# Design review: an antibody Fv against a muconolactone isomerase domain-containing protein

The target is a muconolactone isomerase domain-containing protein from Actinomycetes.

Target sequence: MADFLVTIDTTGVIALPVDTRVDVIDRERAAGLALIEAGTLKRIWRLPGEKGNVGIWSARDADELHDVLQSLPIFPYARFEVRALATHPLISGDYNFARA

Starting antibody Fv, with VH and VL each numbered sequentially: VH: EVKLHQSGAELVNPGASVKISCKAPGYNIKIFFMEWVKQRPGHGLEWIGEIIPGVGYINYNEKFKDKATFTADTSSNTAYMQLSSLTSDDSAVYYCAKGDFGYWGQGTTVTVSS VL: DIELTQSPSSMYASLGERVTITCKASQDIHKFINWFQQKPGKSPKTLIYHTDNLEDGVPSRFSGSGSGQDYSLIISSLEFEDMGIYYCLQYFRLPWTFGGGTKLELK

Predicted starting complex, target first:
Amino acid sequence: MADFLVTIDTTGVIALPVDTRVDVIDRERAAGLALIEAGTLKRIWRLPGEKGNVGIWSARDADELHDVLQSLPIFPYARFEVRALATHPLISGDYNFARA
Amino acid sequence: EVKLHQSGAELVNPGASVKISCKAPGYNIKIFFMEWVKQRPGHGLEWIGEIIPGVGYINYNEKFKDKATFTADTSSNTAYMQLSSLTSDDSAVYYCAKGDFGYWGQGTTVTVSS
Amino acid sequence: DIELTQSPSSMYASLGERVTITCKASQDIHKFINWFQQKPGKSPKTLIYHTDNLEDGVPSRFSGSGSGQDYSLIISSLEFEDMGIYYCLQYFRLPWTFGGGTKLELK
């Protein structure tokens, strides 16, 4: 499993006609809660002053992450920025660079 | 690989109920929408509704809200659709599909005897 | 509900012929349209998603185009295995709706 930093710009969702926007948001909220419960979406934050969010996502690889993101109701309307994250030695304990 | 495998054909009496299963190995039903579709000759394809089981999200097409009931067993990665109070109008092939309709089950034929 | 009107409802075509199937929506669907092929006794198979994106494993002779209310599926050179029924689907606004289908038969 790998972690990814995903930033989502939801400006395009807000621009939708109201009936469509309500449907998209309702479905997106359900999808997001399911992802949190499953552990796929580990953490998510609002970005102050911006229309969107940033989160830490867990997937086997980029192909699985793409499958999950493209399944989101907001995917056609939102912009996504993805950065892959590697395990840091301070967390893994595989590298002893802190000495007594 | 995503594969959707549905339960077998059903021959049922009017007024009865039937429950169709859709098993989805390689596809986590907890986090993806599962779609249900009806196909009758002369009526084309009709969207029945969708479910994400992990959070209790269900959305029925208003046309089918009194006919179809969606459930799921996330431990067996299986979604279900129950059709109640069956009439001849319910005789059809029923499909499950992944939320973007990229993958479809093989279909389940339901025949309501007269 | 958004209605999708497919044309023609059926047609005959020869091998190698260019085939065009159209789908007209009752309102702007903003390119949220998929195309499916259904062969006799089989489930639908996605050919094109989001107007013009070819699904993996689908031959390059299939293509899609359109915007607004007007969309097309094009088979550049008809092959024997292309016979069947073709459907469009809009997924812009709930409930999702399908076109009535186009039966494609070999002349």

Every structure and every ranking below was computed from predicted interfaces; nothing was measured, and no experiment backs them.

Round 1. The substitution was W96E in CDR-L3 of VL. It gave a poorer predicted binder than the starting design, so it was not kept. Trp96 had rested against the target's Arg27, and Glu96 made only slight contact with it. VL His30 gained a contact with the target's Pro17, and the backbone of VL Leu94 gained a hydrogen bond to the target's Asp23, but neither made up the difference. Glu has the opposite charge to Arg27, yet no salt bridge formed; the likely cost was the large aromatic surface.

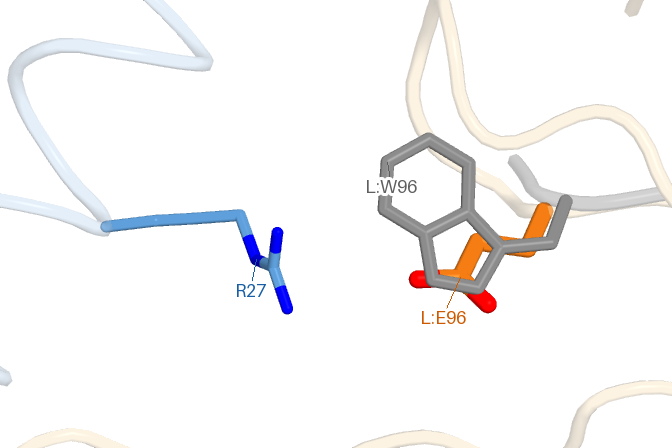
VL W96E near the target's Arg27, with the old side chain in gray, the new one in orange and the target in blue. Only one of the repeated predictions is pictured each time, with dashes for its possible hydrogen bonds; only those that persist from model to model count as bonds in the text.

Round 2. Two substitutions were made together: F32R in CDR-H1 of VH and L94V in CDR-L3 of VL. The pair was predicted to be strongly deleterious and was dropped. VH Phe32 had sat against the target's Asp67, Val68 and Ser71, while VL Leu94 had touched Asp23 and Arg27. The variant gave no reliable placement, so its new contacts cannot be read. An Arg beside Asp67 looks reasonable on charge alone, so the contacts do not explain the result, nor do they show which substitution was responsible.

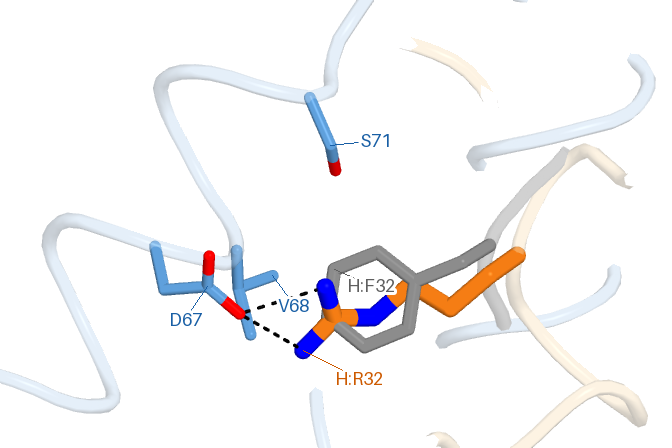
VH F32R beside the target's Asp67, Val68 and Ser71.

Round 3. The substitution was F33A in CDR-H1 of VH. It was predicted to bind far worse, and the starting design remained the best design so far. Phe33 had lain against the target's Arg27, Ala31 and Pro73, a mixed patch of one charged and two nonpolar residues. With Ala33 the model no longer settled on a dependable pose. The probable reason is size: a single methyl group cannot fill the space of an aromatic ring.

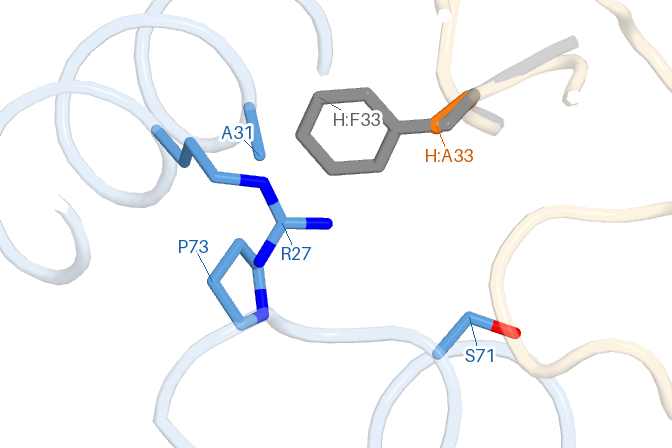
VH F33A near the target's Arg27, Ala31, Ser71 and Pro73.

Round 4. The same CDR-H1 position of VH was changed again, this time by F33S. This too was a far poorer predicted binder and was set aside. The contacts at stake were the same three, with the target's Arg27, Ala31 and Pro73, and again no trustworthy pose came back. Ser is small like Ala but also polar, so it offers neither the bulk nor the aromatic surface of Phe, which probably accounts for the drop.

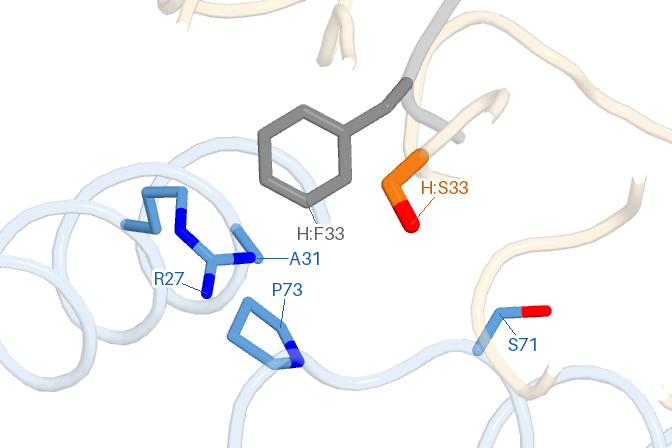
VH F33S near the target's Arg27, Ala31, Ser71 and Pro73.

Round 5. The substitution was Y57K in CDR-H2 of VH. It was a better predicted binder than the starting design, and it was carried forward. Tyr57 had touched only the target's Ala30. Lys57 kept that contact and added a salt bridge with the target's Asp26. Nearby, VH Ile52 gained a contact with Ala34, while VH Phe33 lost Ala31 and Pro73 but stayed on Arg27. The new pairing of opposite charges is the likeliest source of the gain.

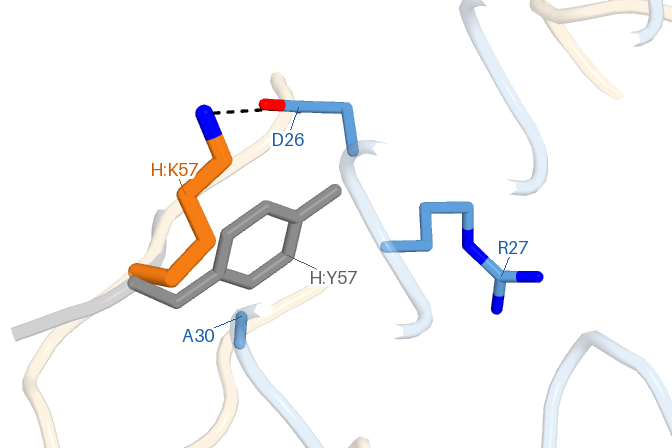
VH Y57K near the target's Asp26, Arg27 and Ala30.

Round 6. The substitution was G54K in CDR-H2 of VH. It was predicted to bind far worse than the best design so far, which stayed unchanged. Gly54 had only grazed the target's Ala34 and Glu37. A Lys near Glu37 might have been expected to help by charge, but the variant returned no reliable pose. The contacts do not show why; one possibility is that a long side chain does not fit where Gly had none.

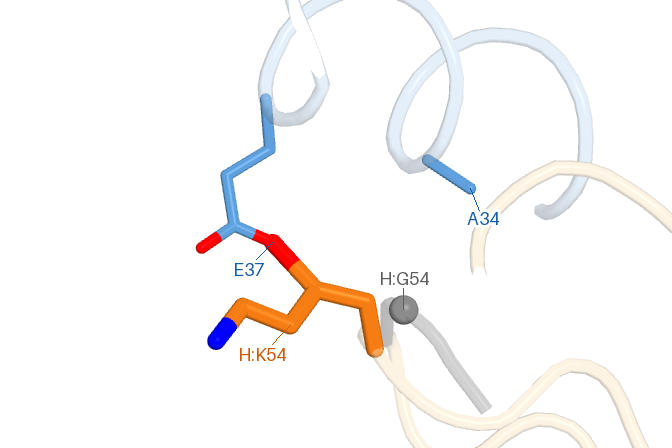
VH G54K near the target's Ala34 and Glu37.

Round 7. The substitution was R93I in CDR-L3 of VL. It was predicted to be neutral, and the best design so far was left as it was. Arg93 had formed a salt bridge with the target's Asp19. Ile93 cannot do so, and it made only light contact with Thr20 and Asp23. Losing a salt bridge without any predicted penalty suggests that this one, in this setting, contributed little.

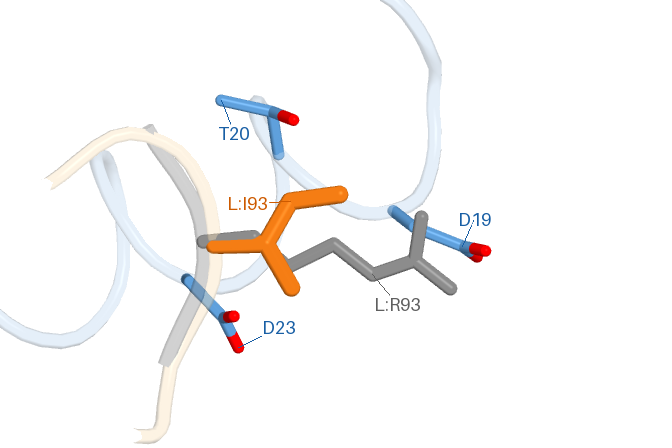
VL R93I near the target's Asp19, Thr20 and Asp23.

Round 8. Two substitutions came together: K57R in CDR-H2 of VH and F92L in CDR-L3 of VL. The pair made a poorer predicted binder and was not kept. Arg57 preserved both the salt bridge with the target's Asp26 and the contact with Ala30, and Leu92 still touched Thr20, as Phe92 had. The listed contacts therefore do not explain the decline. Arg is bulkier than Lys, and Leu lacks the aromatic ring of Phe, but the two effects cannot be separated here.

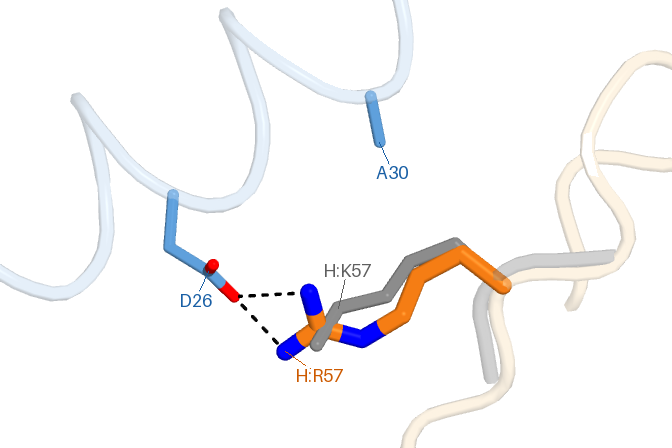
VH K57R near the target's Asp26 and Ala30.

Round 9. The substitution was F32Y in CDR-H1 of VH. It was predicted to be beneficial and became part of the best design so far. Phe32 had lain against the target's Asp67, Val68 and Ser71. Tyr32 stayed against Val68 and Ser71 and formed a hydrogen bond to Asp67. Tyr keeps the aromatic ring and adds a hydroxyl group, so the likely benefit is a polar partner for Asp67 at no cost in ring contact.

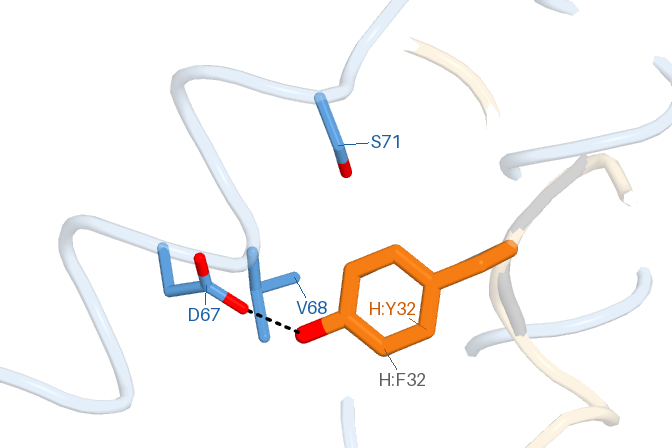
VH F32Y beside the target's Asp67, Val68 and Ser71.

Round 10. The substitution was Y91E in CDR-L3 of VL. Its predicted effect was neutral, and it was not adopted. Neither Tyr91 nor Glu91 held a lasting contact with the target. Even a change from an aromatic residue to a charged one would be expected to matter little at a position that does not reach the target.

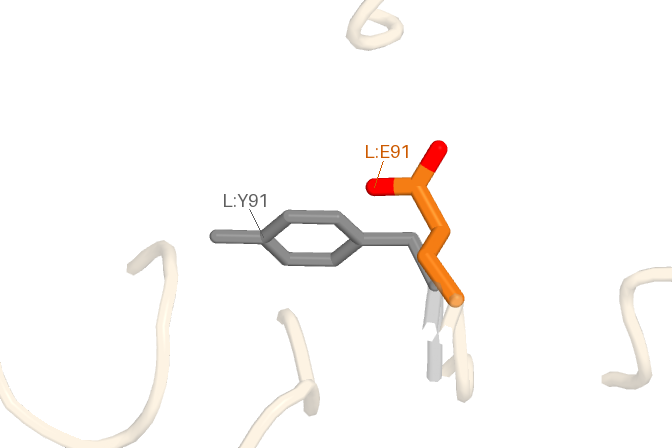
VL Y91E, where no target residue lies close enough to be drawn.

Round 11. Two substitutions were combined: K57M in CDR-H2 of VH and W96E in CDR-L3 of VL. The double variant was predicted to bind far worse and was rejected. Lys57 had held its salt bridge with the target's Asp26 and its contact with Ala30, and Trp96 had covered Arg27. No dependable pose emerged. Met has no charge to offer Asp26, and W96E had already scored poorly alone in the starting design, so both may have contributed, in unknown shares.

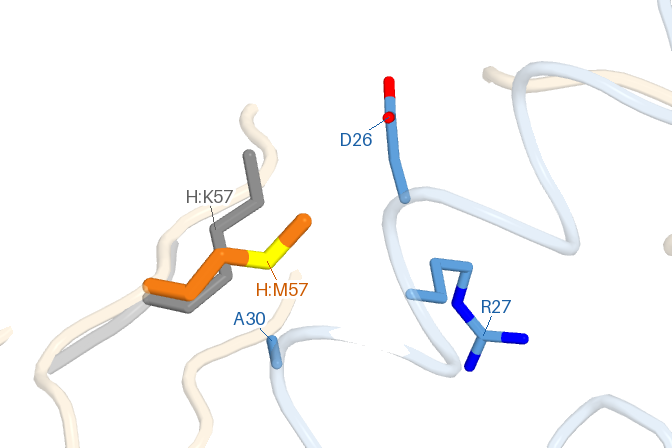
VH K57M near the target's Asp26, Arg27 and Ala30.

Round 12. Two VL substitutions were made together: F32V in CDR-L1 and R93S in CDR-L3. The pair was a far better predicted binder, and both were carried forward. Val32 kept the contacts of Phe32 with the target's Pro76 and Tyr77. Ser93 gave up the salt bridge with Asp19 and only brushed Thr20. VL His50 newly touched Pro76, and VL Phe92 reached Leu16. On the debit side, VH Asp100 came near Asp67, which has the same charge. The smaller Val may have let the neighbouring loops settle closer, but the pair was never split, so the credit stays shared.

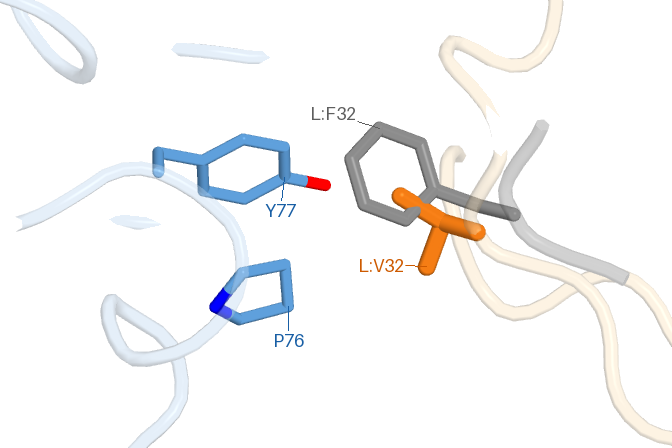
VL F32V near the target's Pro76 and Tyr77.

Round 13. Two substitutions were tried together: I52L in CDR-H2 of VH and W96F in CDR-L3 of VL. Together they were predicted to be neutral, and neither was taken up. Leu52 kept the contacts of Ile52 with the target's Ala31 and Ala34 and added Ala30, while Phe96 still covered Arg27. VH Asp100 also moved away from Asp67. Each change kept the character of the side chain, nonpolar in one case and aromatic in the other, which fits the lack of effect.

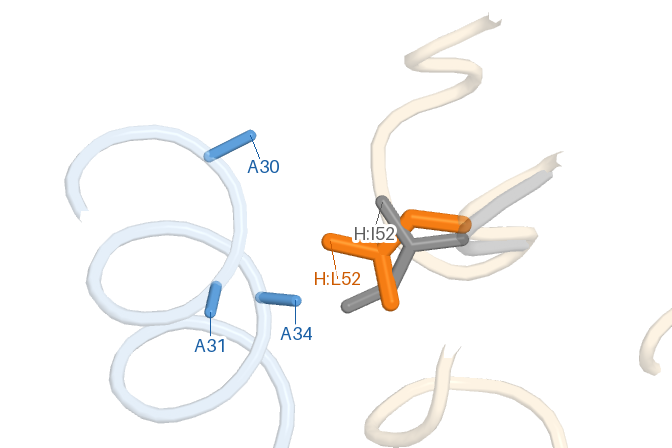
VH I52L near the target's Ala30, Ala31 and Ala34.

Round 14. Y91E in CDR-L3 of VL was tested again, now in the improved design. It was once more predicted to make no real difference and was left out. Tyr91 had grazed the target's Pro76 and Tyr77; Glu91 grazed only Tyr77. The close approach of VH Asp100 to Asp67 disappeared as well, without a visible gain. Contacts this slight probably carry little weight.

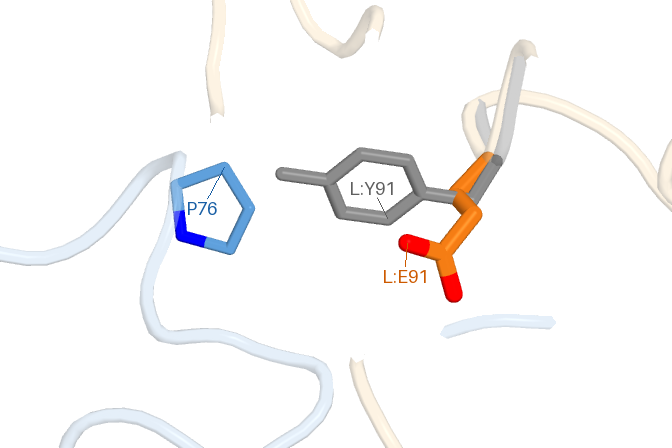
VL Y91E near the target's Pro76.

Round 15. The substitution was K31R in CDR-L1 of VL. The variant ranked level with the best design so far, which was kept. Neither Lys31 nor Arg31 held a steady contact with the target, and both carry a positive charge, so little change would be expected. Here too VH Asp100 no longer sat near Asp67, again with no predicted benefit.

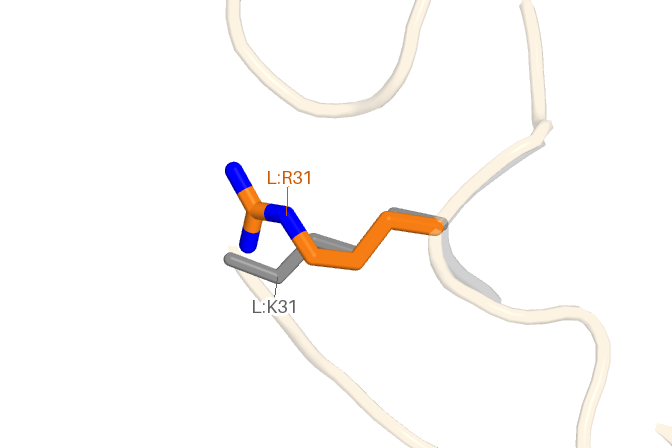
VL K31R, where no target residue lies close enough to be drawn.

Round 16. Two substitutions were paired: V55I in CDR-H2 of VH and Y91T in CDR-L3 of VL. The pair was predicted to be neutral and was not kept. Ile55 met the same target residues as Val55, namely Ala30, Leu33 and Ala34. Thr91 touched Tyr77 only lightly, much as Tyr91 had. One more methylene on an already nonpolar side chain seems to have added nothing the prediction could register.

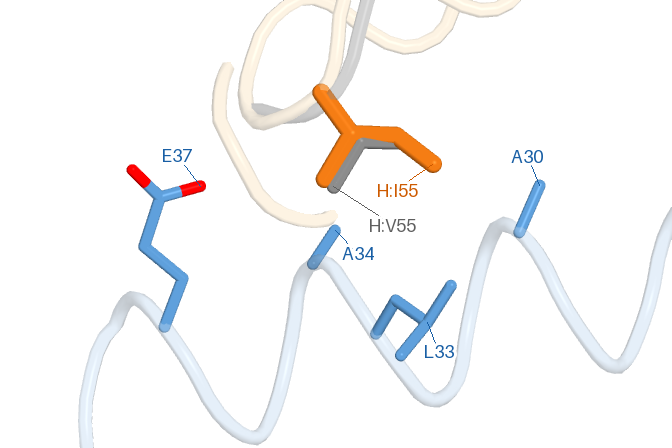
VH V55I near the target's Ala30, Leu33, Ala34 and Glu37.

Round 17. F33S in CDR-H1 of VH was tried again, in the current best design. It was again predicted to be severely deleterious and was discarded. Phe33 now touched only the target's Arg27, yet replacing it still left no reliable pose. The small, polar Ser probably cannot replace the aromatic surface, even where the recorded contact is a single residue.

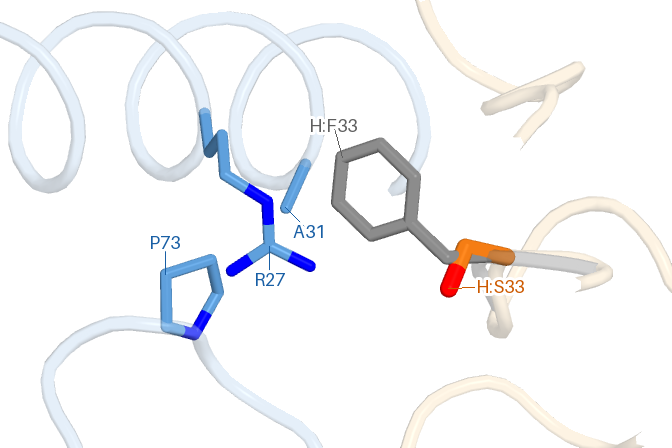
VH F33S, laid onto the earlier design's pose, near the target's Arg27, Ala31 and Pro73.

The best design overall is the one reached in round 12. It carries F32Y and Y57K in VH and F32V and R93S in VL, and it is a far better predicted binder than the starting design.

Best design: VH: EVKLHQSGAELVNPGASVKISCKAPGYNIKIYFMEWVKQRPGHGLEWIGEIIPGVGKINYNEKFKDKATFTADTSSNTAYMQLSSLTSDDSAVYYCAKGDFGYWGQGTTVTVSS VL: DIELTQSPSSMYASLGERVTITCKASQDIHKVINWFQQKPGKSPKTLIYHTDNLEDGVPSRFSGSGSGQDYSLIISSLEFEDMGIYYCLQYFSLPWTFGGGTKLELK

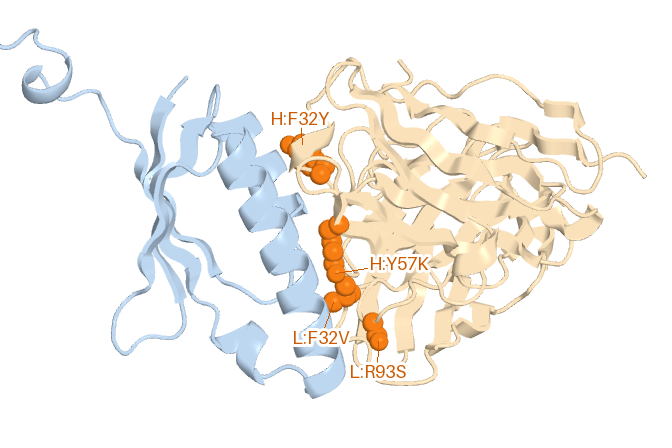
The whole complex, with the target in pale blue, the binder in pale orange and the side chains that differ from the start as orange spheres.

What the predictions favor is a binder that meets a helical surface of small nonpolar residues edged with charge. At VH 33 they favor an aromatic residue over Arg27: Ala and Ser both failed badly. At VH 32 they favor Tyr, which joins ring contact with Val68 and Ser71 to a hydrogen bond with Asp67; Arg fared badly there, though only alongside a second change. At VH 57 they favor Lys, facing Asp26. Arg and Met did worse, but each came with another substitution, so the case against them is unproven.

VH 52 and 55 call for medium-sized nonpolar side chains against Ala30, Ala31, Leu33 and Ala34, and swaps among Val, Ile and Leu appear tolerated. VH 54 is best left as Gly. At VL 96 an aromatic residue over Arg27 is favored: Glu was worse alone, while Phe passed in a neutral pair. At VL 32 and 93, Val and Ser are favored as a pair, with their separate shares unknown; the Asp19 salt bridge from VL 93 seems dispensable. VL 31 and 91 have little influence. VH Asp100 near Asp67 looks unfavorable on charge, but variants that lost this approach were not predicted to bind better.